Designing a minibinder against a phage tail assembly protein

How can a small protein cover exposed hydrocarbon on a helical surface while accommodating the charged groups around it? That was the problem posed by this site on a phage tail assembly protein from Gammaproteobacteria, where methionine, leucine and valine lay among acidic and basic side chains.

The target sequence was: MTIIATQTGELSDGLVFNGTIHKNFELRLPVMRDNGQALEETEERFQTVDGFAADYYYRCAVMAATLVRLGDIPQEELTAELLHDNMTPEDFNILLASRNVLKVKRNGGNPGSPDSGSQSLSSGATE

The starting design, an 88-residue minibinder, was: SLRRFKLYVKAFIKMMKGDPELNDPKLREFAEKIVERLEKLLEKGLSEEEEREVENEVIEELKEKAKGIEDEEVRDFLEELIEFLEEQ

A model of the two together, with the target as the first chain:
């Protein structure tokens, strides 16, 4: 199949870019290249990939790579730094929840069928 | 470079931990041992030729591991890593 599955949604707080708040998003699932490139970017910025600060930036980098869109923000501006510096934890968890919905759909799950409660919004979610 | 090899194997491990369908405990442990080995070698400092030899060894080890994986999704995921490493 040549069409990449995506999930749309809306952020709670939204991300401010050039004086406008952007809330509507569409994302896809990450692949190996997204994760590898995110770690390279993280190492360039932090000179390490270990520790909580680097790990959080890495997670932002993966998420930024998978955002097909966020409001009207130009694609080239949807960066790890933008998310890392401007996105609230609640909104990041909304993105993670949306990624989990896509994982369920990929596995043949019924949209709206919770998987053992793993659909909850929680801080510290794994990548 | 050997540093990039380590980073990509680390990314592979992170992706497995984040996806229950890909999280094969034996493969994860195998990959973690590779990272540990690469970390020690990077601390020791290797010549360019020695790094290339280790990189080739890691690629061959991963290819041999892939042959023993029955789960097609996990095997395909490991082969994706191998392709990335061969490009480096």
């Amino acid at each position: 199949m040549t069409i990449i599955a995506t999930q749309t949604g809306e952020l709670s707080d939204g991300l401010v870019f050039n004086g406008t708040i952007h809330k509507n998003f569409e994302l896809r699932l990450p692949v190996m290249r997204d994760n590898g490139q995110a770690l390279e970017e993280t190492e360039e910025r932090f000179q390490t990939v270990d520790g909580f600060a680097a790990d959080y930036y890495y997670r932002c980098a993966v998420m930024a790579a998978t955002l097909v869109r966020l409001g009207d923000i130009p694609q080239e501006e949807l960066t790890a730094e933008l998310l890392h510096d401007n996105m609230t934890p609640e909104d990041f968890n909304i993105l993670l929840a949306s990624r989990n919905v896509l994982k369920v759909k990929r596995n043949g799950g019924n949209p709206g069928s919770p998987d053992s409660g793993s659909q909850s919004l929680s801080s510290g979610a794994t990548e | 470079s050997l540093r990039r090899f380590k980073l990509y194997v680390k990314a592979f491990i992170k992706m497995m931990k984040g996806d229950p369908e890909l999280n094969d405990p034996k493969l994860r442990e195998f990959a973690e041992k590779i990272v540990e080995r690469l970390e020690k070698l990077l601390e020791k400092g290797l010549s360019e030729e020695e790094e290339r030899e280790v990189e080739n060894e890691v690629i061959e080890e991963l290819k041999e591991k892939a042959k023993g994986i029955e789960d097609e999704e996990v095997r395909d995921f490991l082969e994706e890593l191998i392709e990335f490493l061969e490009e480096q």

Everything said here about structures and binding comes from computed predictions, not measurements.

At the start, the binder's first helix ran across target Asn35, Leu39 and Val49 and formed salt bridges with the nearby acids. Its fourth helix met target Met32 and Arg33. Each variant was made from the running best, initially this design, and compared with it.

The first variant, Ala11Ile, was strongly disfavored by the calculation. In the first helix, binder Ala11 had rested against target Asn35 and Leu39, and with isoleucine there the binder could not be placed reliably. A space that suited a methyl group probably had no room for a larger, branched side chain.

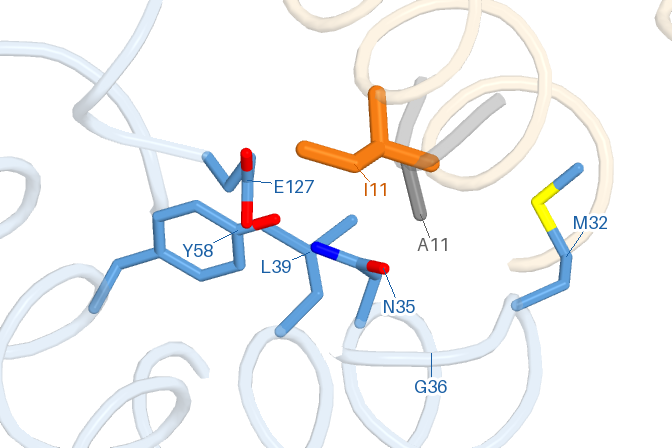
Ala11Ile is shown near target Asn35 and Leu39, with the old side chain in gray, the new one in orange and target residues in blue. Here and below, any dashes link polar atoms that lie close in one sampled model; the text goes by what most predictions agree on, which may be fewer bonds.

Lys10Arg with Met15Leu, both in the first helix, was predicted to bind much worse. Binder Lys10 had touched target Val49 and paired with Asp50, while binder Met15 had lain against target Val31, Met32 and Asn35. No dependable pose emerged. Arginine kept the charge, and branched leucine may have fitted less well than flexible methionine, but the effects could not be separated.

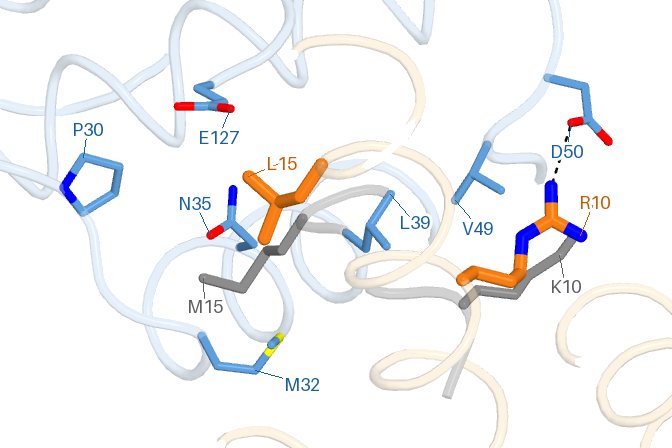
Lys10Arg and Met15Leu are shown with target Met32, Asn35, Val49 and Asp50.

Ala11Arg with Lys14Leu was expected to reduce affinity sharply. Binder Lys14 had laid its hydrocarbon stem against target Leu39 and Tyr58 and formed a salt bridge with Asp55. Leucine could not supply that charge, and arginine again put bulk in place of the small alanine. Either could have been responsible, and the modelled complex was too uncertain to inspect.

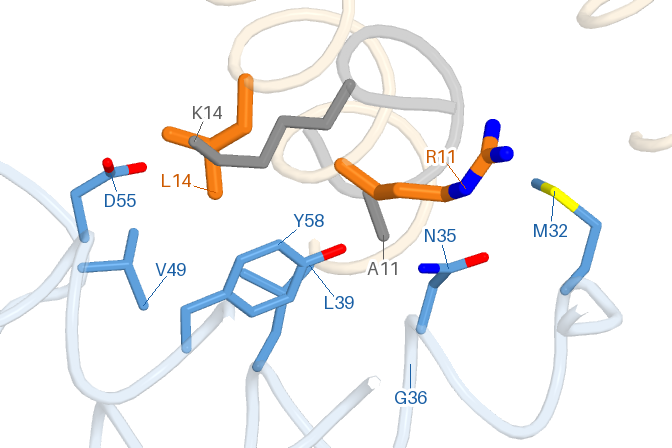
Ala11Arg and Lys14Leu appear with target Asn35, Leu39, Asp55 and Tyr58.

Tyr8Trp was predicted to bind better. Tyrosine at this first-helix position had contacted target Gly36 and Glu40, with a hydrogen bond to the latter. Tryptophan preserved those interactions and also reached target Met32, Arg33 and Gln37. Glycine leaves a shallow hollow on a helix, and the broader indole ring plausibly covered it and its rim more fully. This variant became the running best.

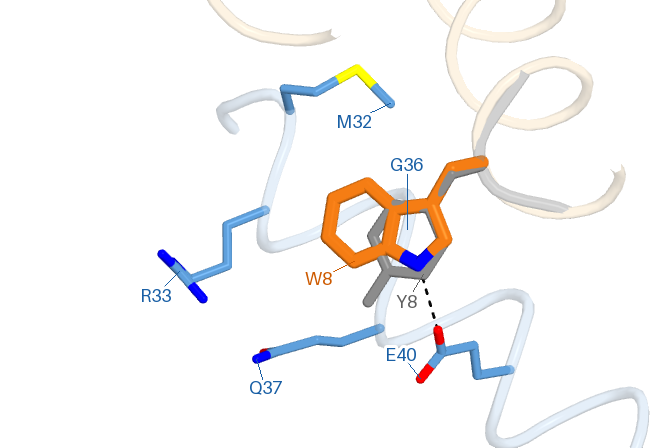
Tyr8Trp is shown against target Met32, Arg33, Gly36, Gln37 and Glu40.

Arg4Lys combined with the reversal Trp8Tyr was expected to hurt. Tyrosine gave up the contacts with target Met32, Arg33 and Gln37. Near the start of the binder's first helix, Lys4 still touched target Glu40 but lacked arginine's salt bridge. The result agreed with a preference for the larger ring, though both edits may have contributed, and Trp8 stayed.

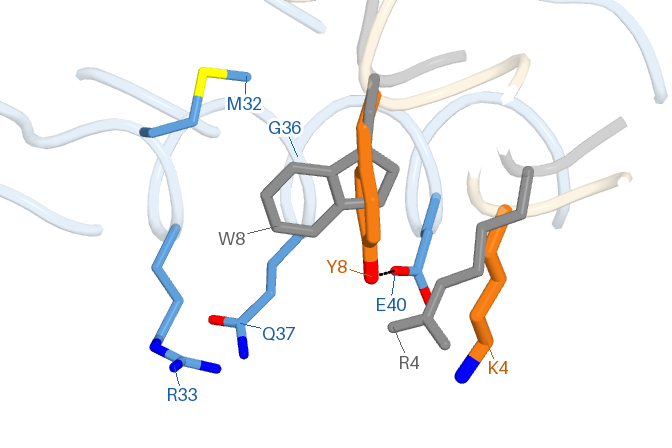
Arg4Lys and Trp8Tyr are shown with target Met32, Arg33, Gly36, Gln37 and Glu40.

Arg4Met with Phe12Trp was predicted to be highly deleterious. Methionine remained against target Glu40 without the salt bridge, and tryptophan, like phenylalanine before it, met target Met32. The binder shifted, however. Its Arg3 and Lys6 formed new salt bridges with target Glu40 and Glu43, respectively, while its Trp8 lost target Met32 and Arg33. The larger ring at position 12 may have displaced the helix, although the missing charge could also have mattered.

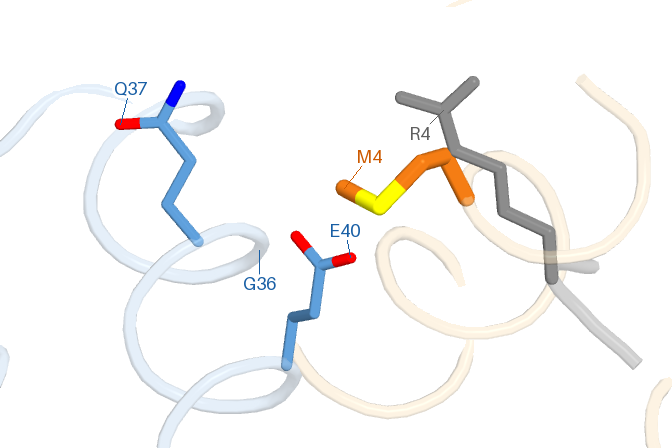
Arg4Met is shown beside target Gly36, Gln37 and Glu40.

Lys10Tyr was predicted to be neutral. Tyrosine kept the contact with target Val49, added one with Leu39 and replaced the salt bridge to Asp50 with a hydrogen bond. Either these changes balanced or the position contributed little, and the edit was not kept.

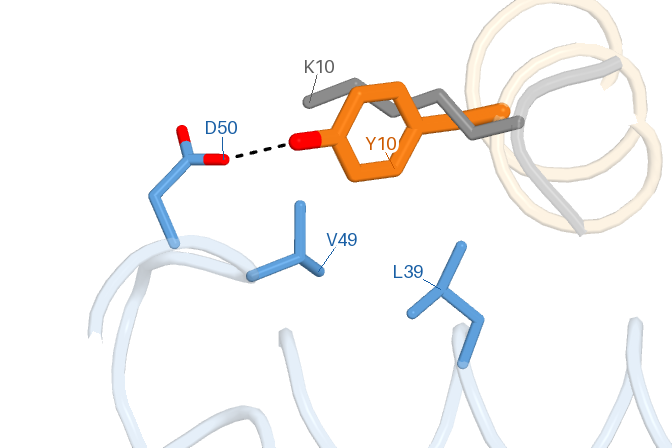
Lys10Tyr appears with target Leu39, Val49 and Asp50.

For Phe12Met, the calculation predicted much worse binding. Binder Phe12 had pressed against target Met32, whereas methionine found no lasting contact with the target. Binder Met15 also lost target Val31. The rigid aromatic ring seemed to support this hydrophobic cluster in a way that a flexible chain could not.

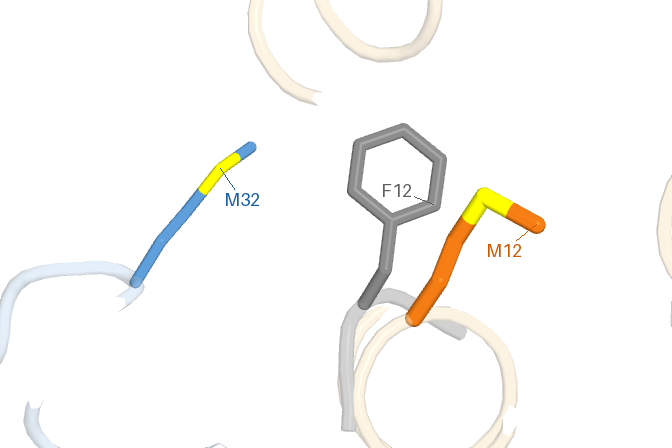
Phe12Met is shown beside target Met32.

Arg4Lys with Leu22Phe was expected to enhance affinity. This time binder Lys4 retained the salt bridge to target Glu40. In the loop after the first helix, Leu22 had made no persistent target contact, but phenylalanine lay against target Arg106, whose flat, cationic group is a natural partner for an aromatic ring. Binder Glu21 gained a salt bridge to that arginine, binder Asp19 reached target Lys103, and binder Glu80 hydrogen-bonded to the backbone of target Met32, although binder Met15 lost target Val31 and Met32. Closer engagement of the loop was a plausible explanation, but neither edit was tested alone. Both entered the running best.

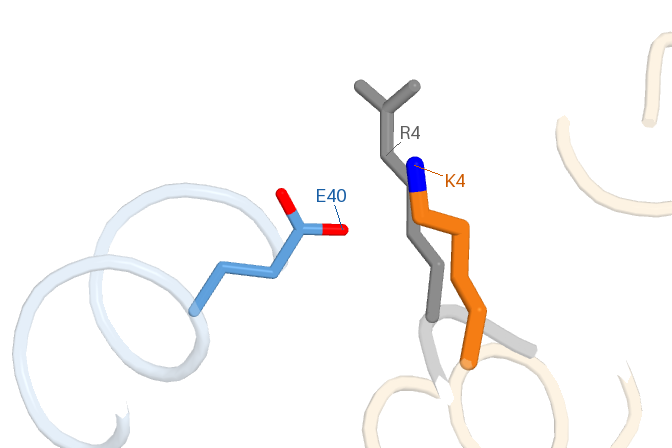
Arg4Lys is shown beside target Glu40.

Gly18Glu, at the end of the first helix, was expected to leave affinity about unchanged. Glycine had only grazed target Lys103, and glutamate made a backbone hydrogen bond to it. Meanwhile, binder Trp8 lost some packing and binder Glu21 lost its hydrogen bond to target Asn107. Gains and losses may have cancelled, and glycine was retained.

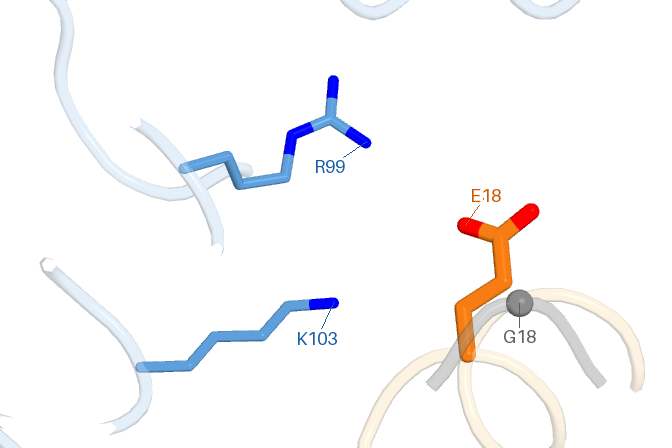
Gly18Glu appears with target Arg99 and Lys103.

Asp76Ala with Leu81Asn, both in the fourth helix, was heavily disfavored by the calculation. Binder position 76 had no regular target contact before or after. Asparagine at 81 still touched target Met32, but offered a polar amide where leucine had offered hydrocarbon. Binder Phe12 also lost that methionine, and binder Leu7 and Ala11 lost target Leu39.

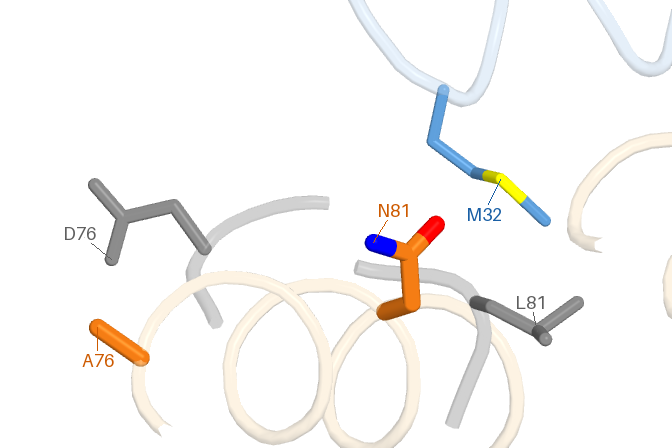
Asp76Ala and Leu81Asn are shown with target Met32.

Leu81Asn alone was also predicted to bind far worse, so the penalty did not require Asp76Ala. Contact with target Met32 persisted, but binder Lys4 lost its salt bridge, Leu7 lost target Leu39 and Trp8 lost target Gln37. Burying an amide against methionine costs hydrogen bonds to water with little in return, which probably unsettled the neighboring interface too.

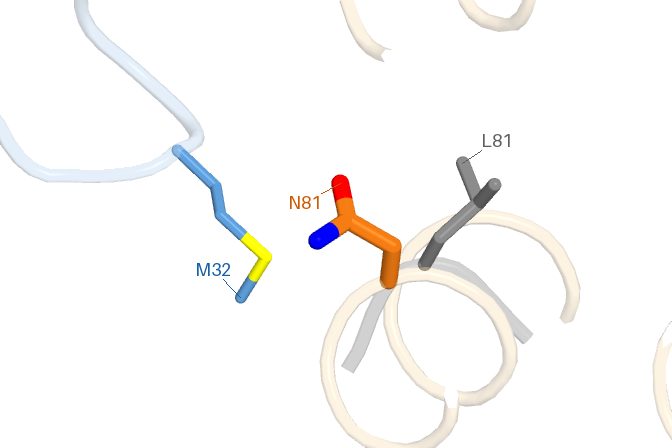
Leu81Asn is shown at target Met32, with the old binder superimposed on the new pose.

Gly18Glu together with Leu81Asn was predicted to be deleterious, though less severely. Binder Glu18 again made its backbone hydrogen bond to target Lys103, while binder Asn81 stayed against target Met32 and the same first-helix contacts disappeared. The glutamate may have softened the penalty, but neither edit was carried forward.

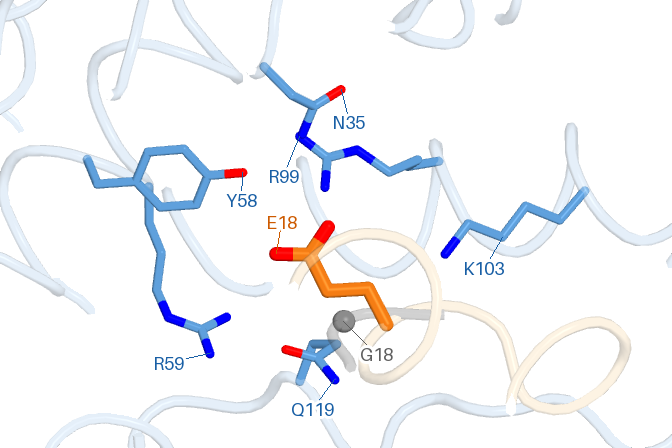
Gly18Glu is shown among target residues including Tyr58, Arg99 and Lys103.

Phe84Val, in the fourth helix, was favored by the calculation. Both side chains contacted target Arg33. With valine, binder Met15 regained target Val31 and Met32, and binder Arg3 settled against target Glu43, although the Lys4 salt bridge and some peripheral contacts were lost. The smaller residue may have let the helices seat more comfortably, but these mixed changes did not establish a cause. This variant became the running best.

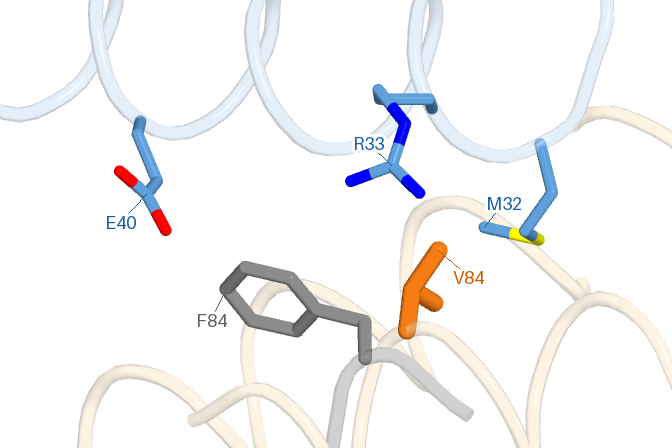
Phe84Val appears with target Met32, Arg33 and Glu40.

Leu81Val with Glu87Gly was expected neither to help nor to hurt. Valine maintained a nonpolar contact with target Met32, while glycine removed the salt bridge to target Arg33. Binder Val84 switched from that arginine to the methionine, and binder Glu80 lost its hold on the methionine. Beside the asparagine variants, this suggested that hydrophobic character mattered more at position 81 than exact size. The running best stayed as it was.

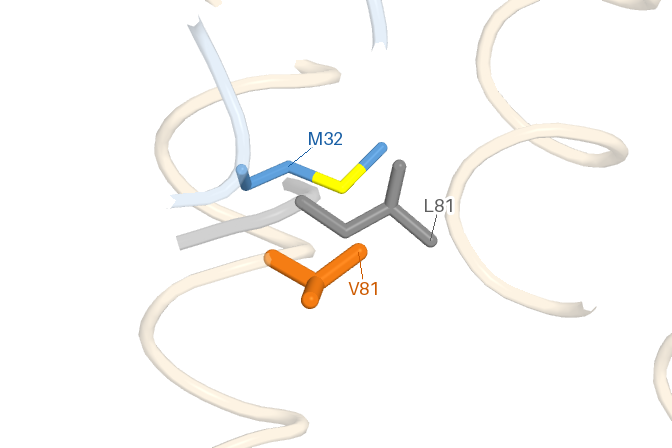
Leu81Val is shown beside target Met32.

Lys10Glu was predicted to be neutral. By then, binder Lys10 only brushed target Leu39, Val49 and Asp50, and glutamate made similarly faint contact with the first two. Tolerance of a charge reversal, as of tyrosine earlier, suggested a peripheral position. The edit was not adopted.

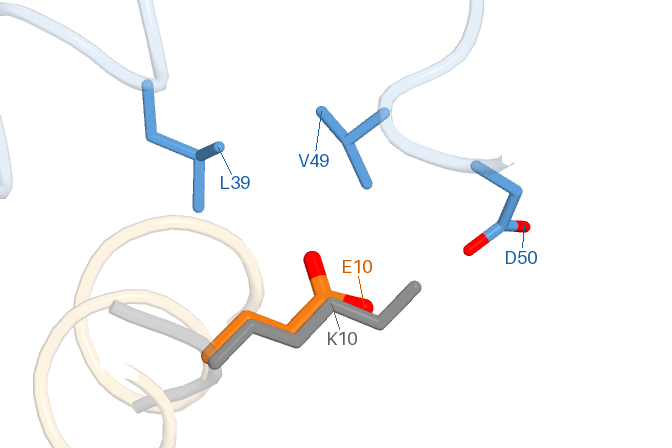
Lys10Glu appears with target Leu39, Val49 and Asp50.

The best design overall carried Arg4Lys, Tyr8Trp, Leu22Phe and Phe84Val. It was predicted to bind far better than the start, with a confidently modelled interface.

Its sequence was: SLRKFKLWVKAFIKMMKGDPEFNDPKLREFAEKIVERLEKLLEKGLSEEEEREVENEVIEELKEKAKGIEDEEVRDFLEELIEVLEEQ

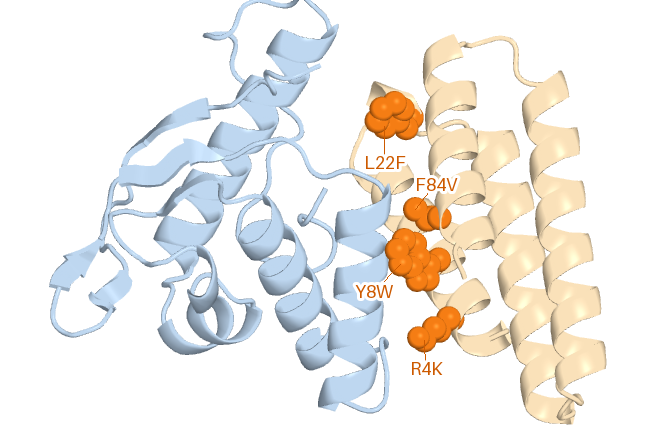
The final complex is shown with the target in pale blue, the binder in pale orange and the side chains that differ from the start as orange spheres.

So what did this target want? The predictions favored a nonpolar enclosure for target Met32, formed by binder Trp8, Phe12, Met15 and Leu81, with the tryptophan also spanning target Gly36. Around target Leu39, the favored design kept binder Leu7, a small Ala11 and a Lys14 that also paired with target Asp55. Valine was preferred to phenylalanine at binder position 84, and an aromatic Phe22 beside target Arg106 was favored, at least in company with Lys4. Complementary charges lined the edges, with binder Arg3 facing target Glu43 and binder Asp19 and Glu21 facing target Arg106, while positions 10 and 18 tolerated the single edits tried. The predictions argued against bulk at position 11, methionine at 12 and a polar amide at 81. With less certainty, since these came in paired edits, they also argued against methionine at 4, tryptophan at 12 and leucine at 14 or 15.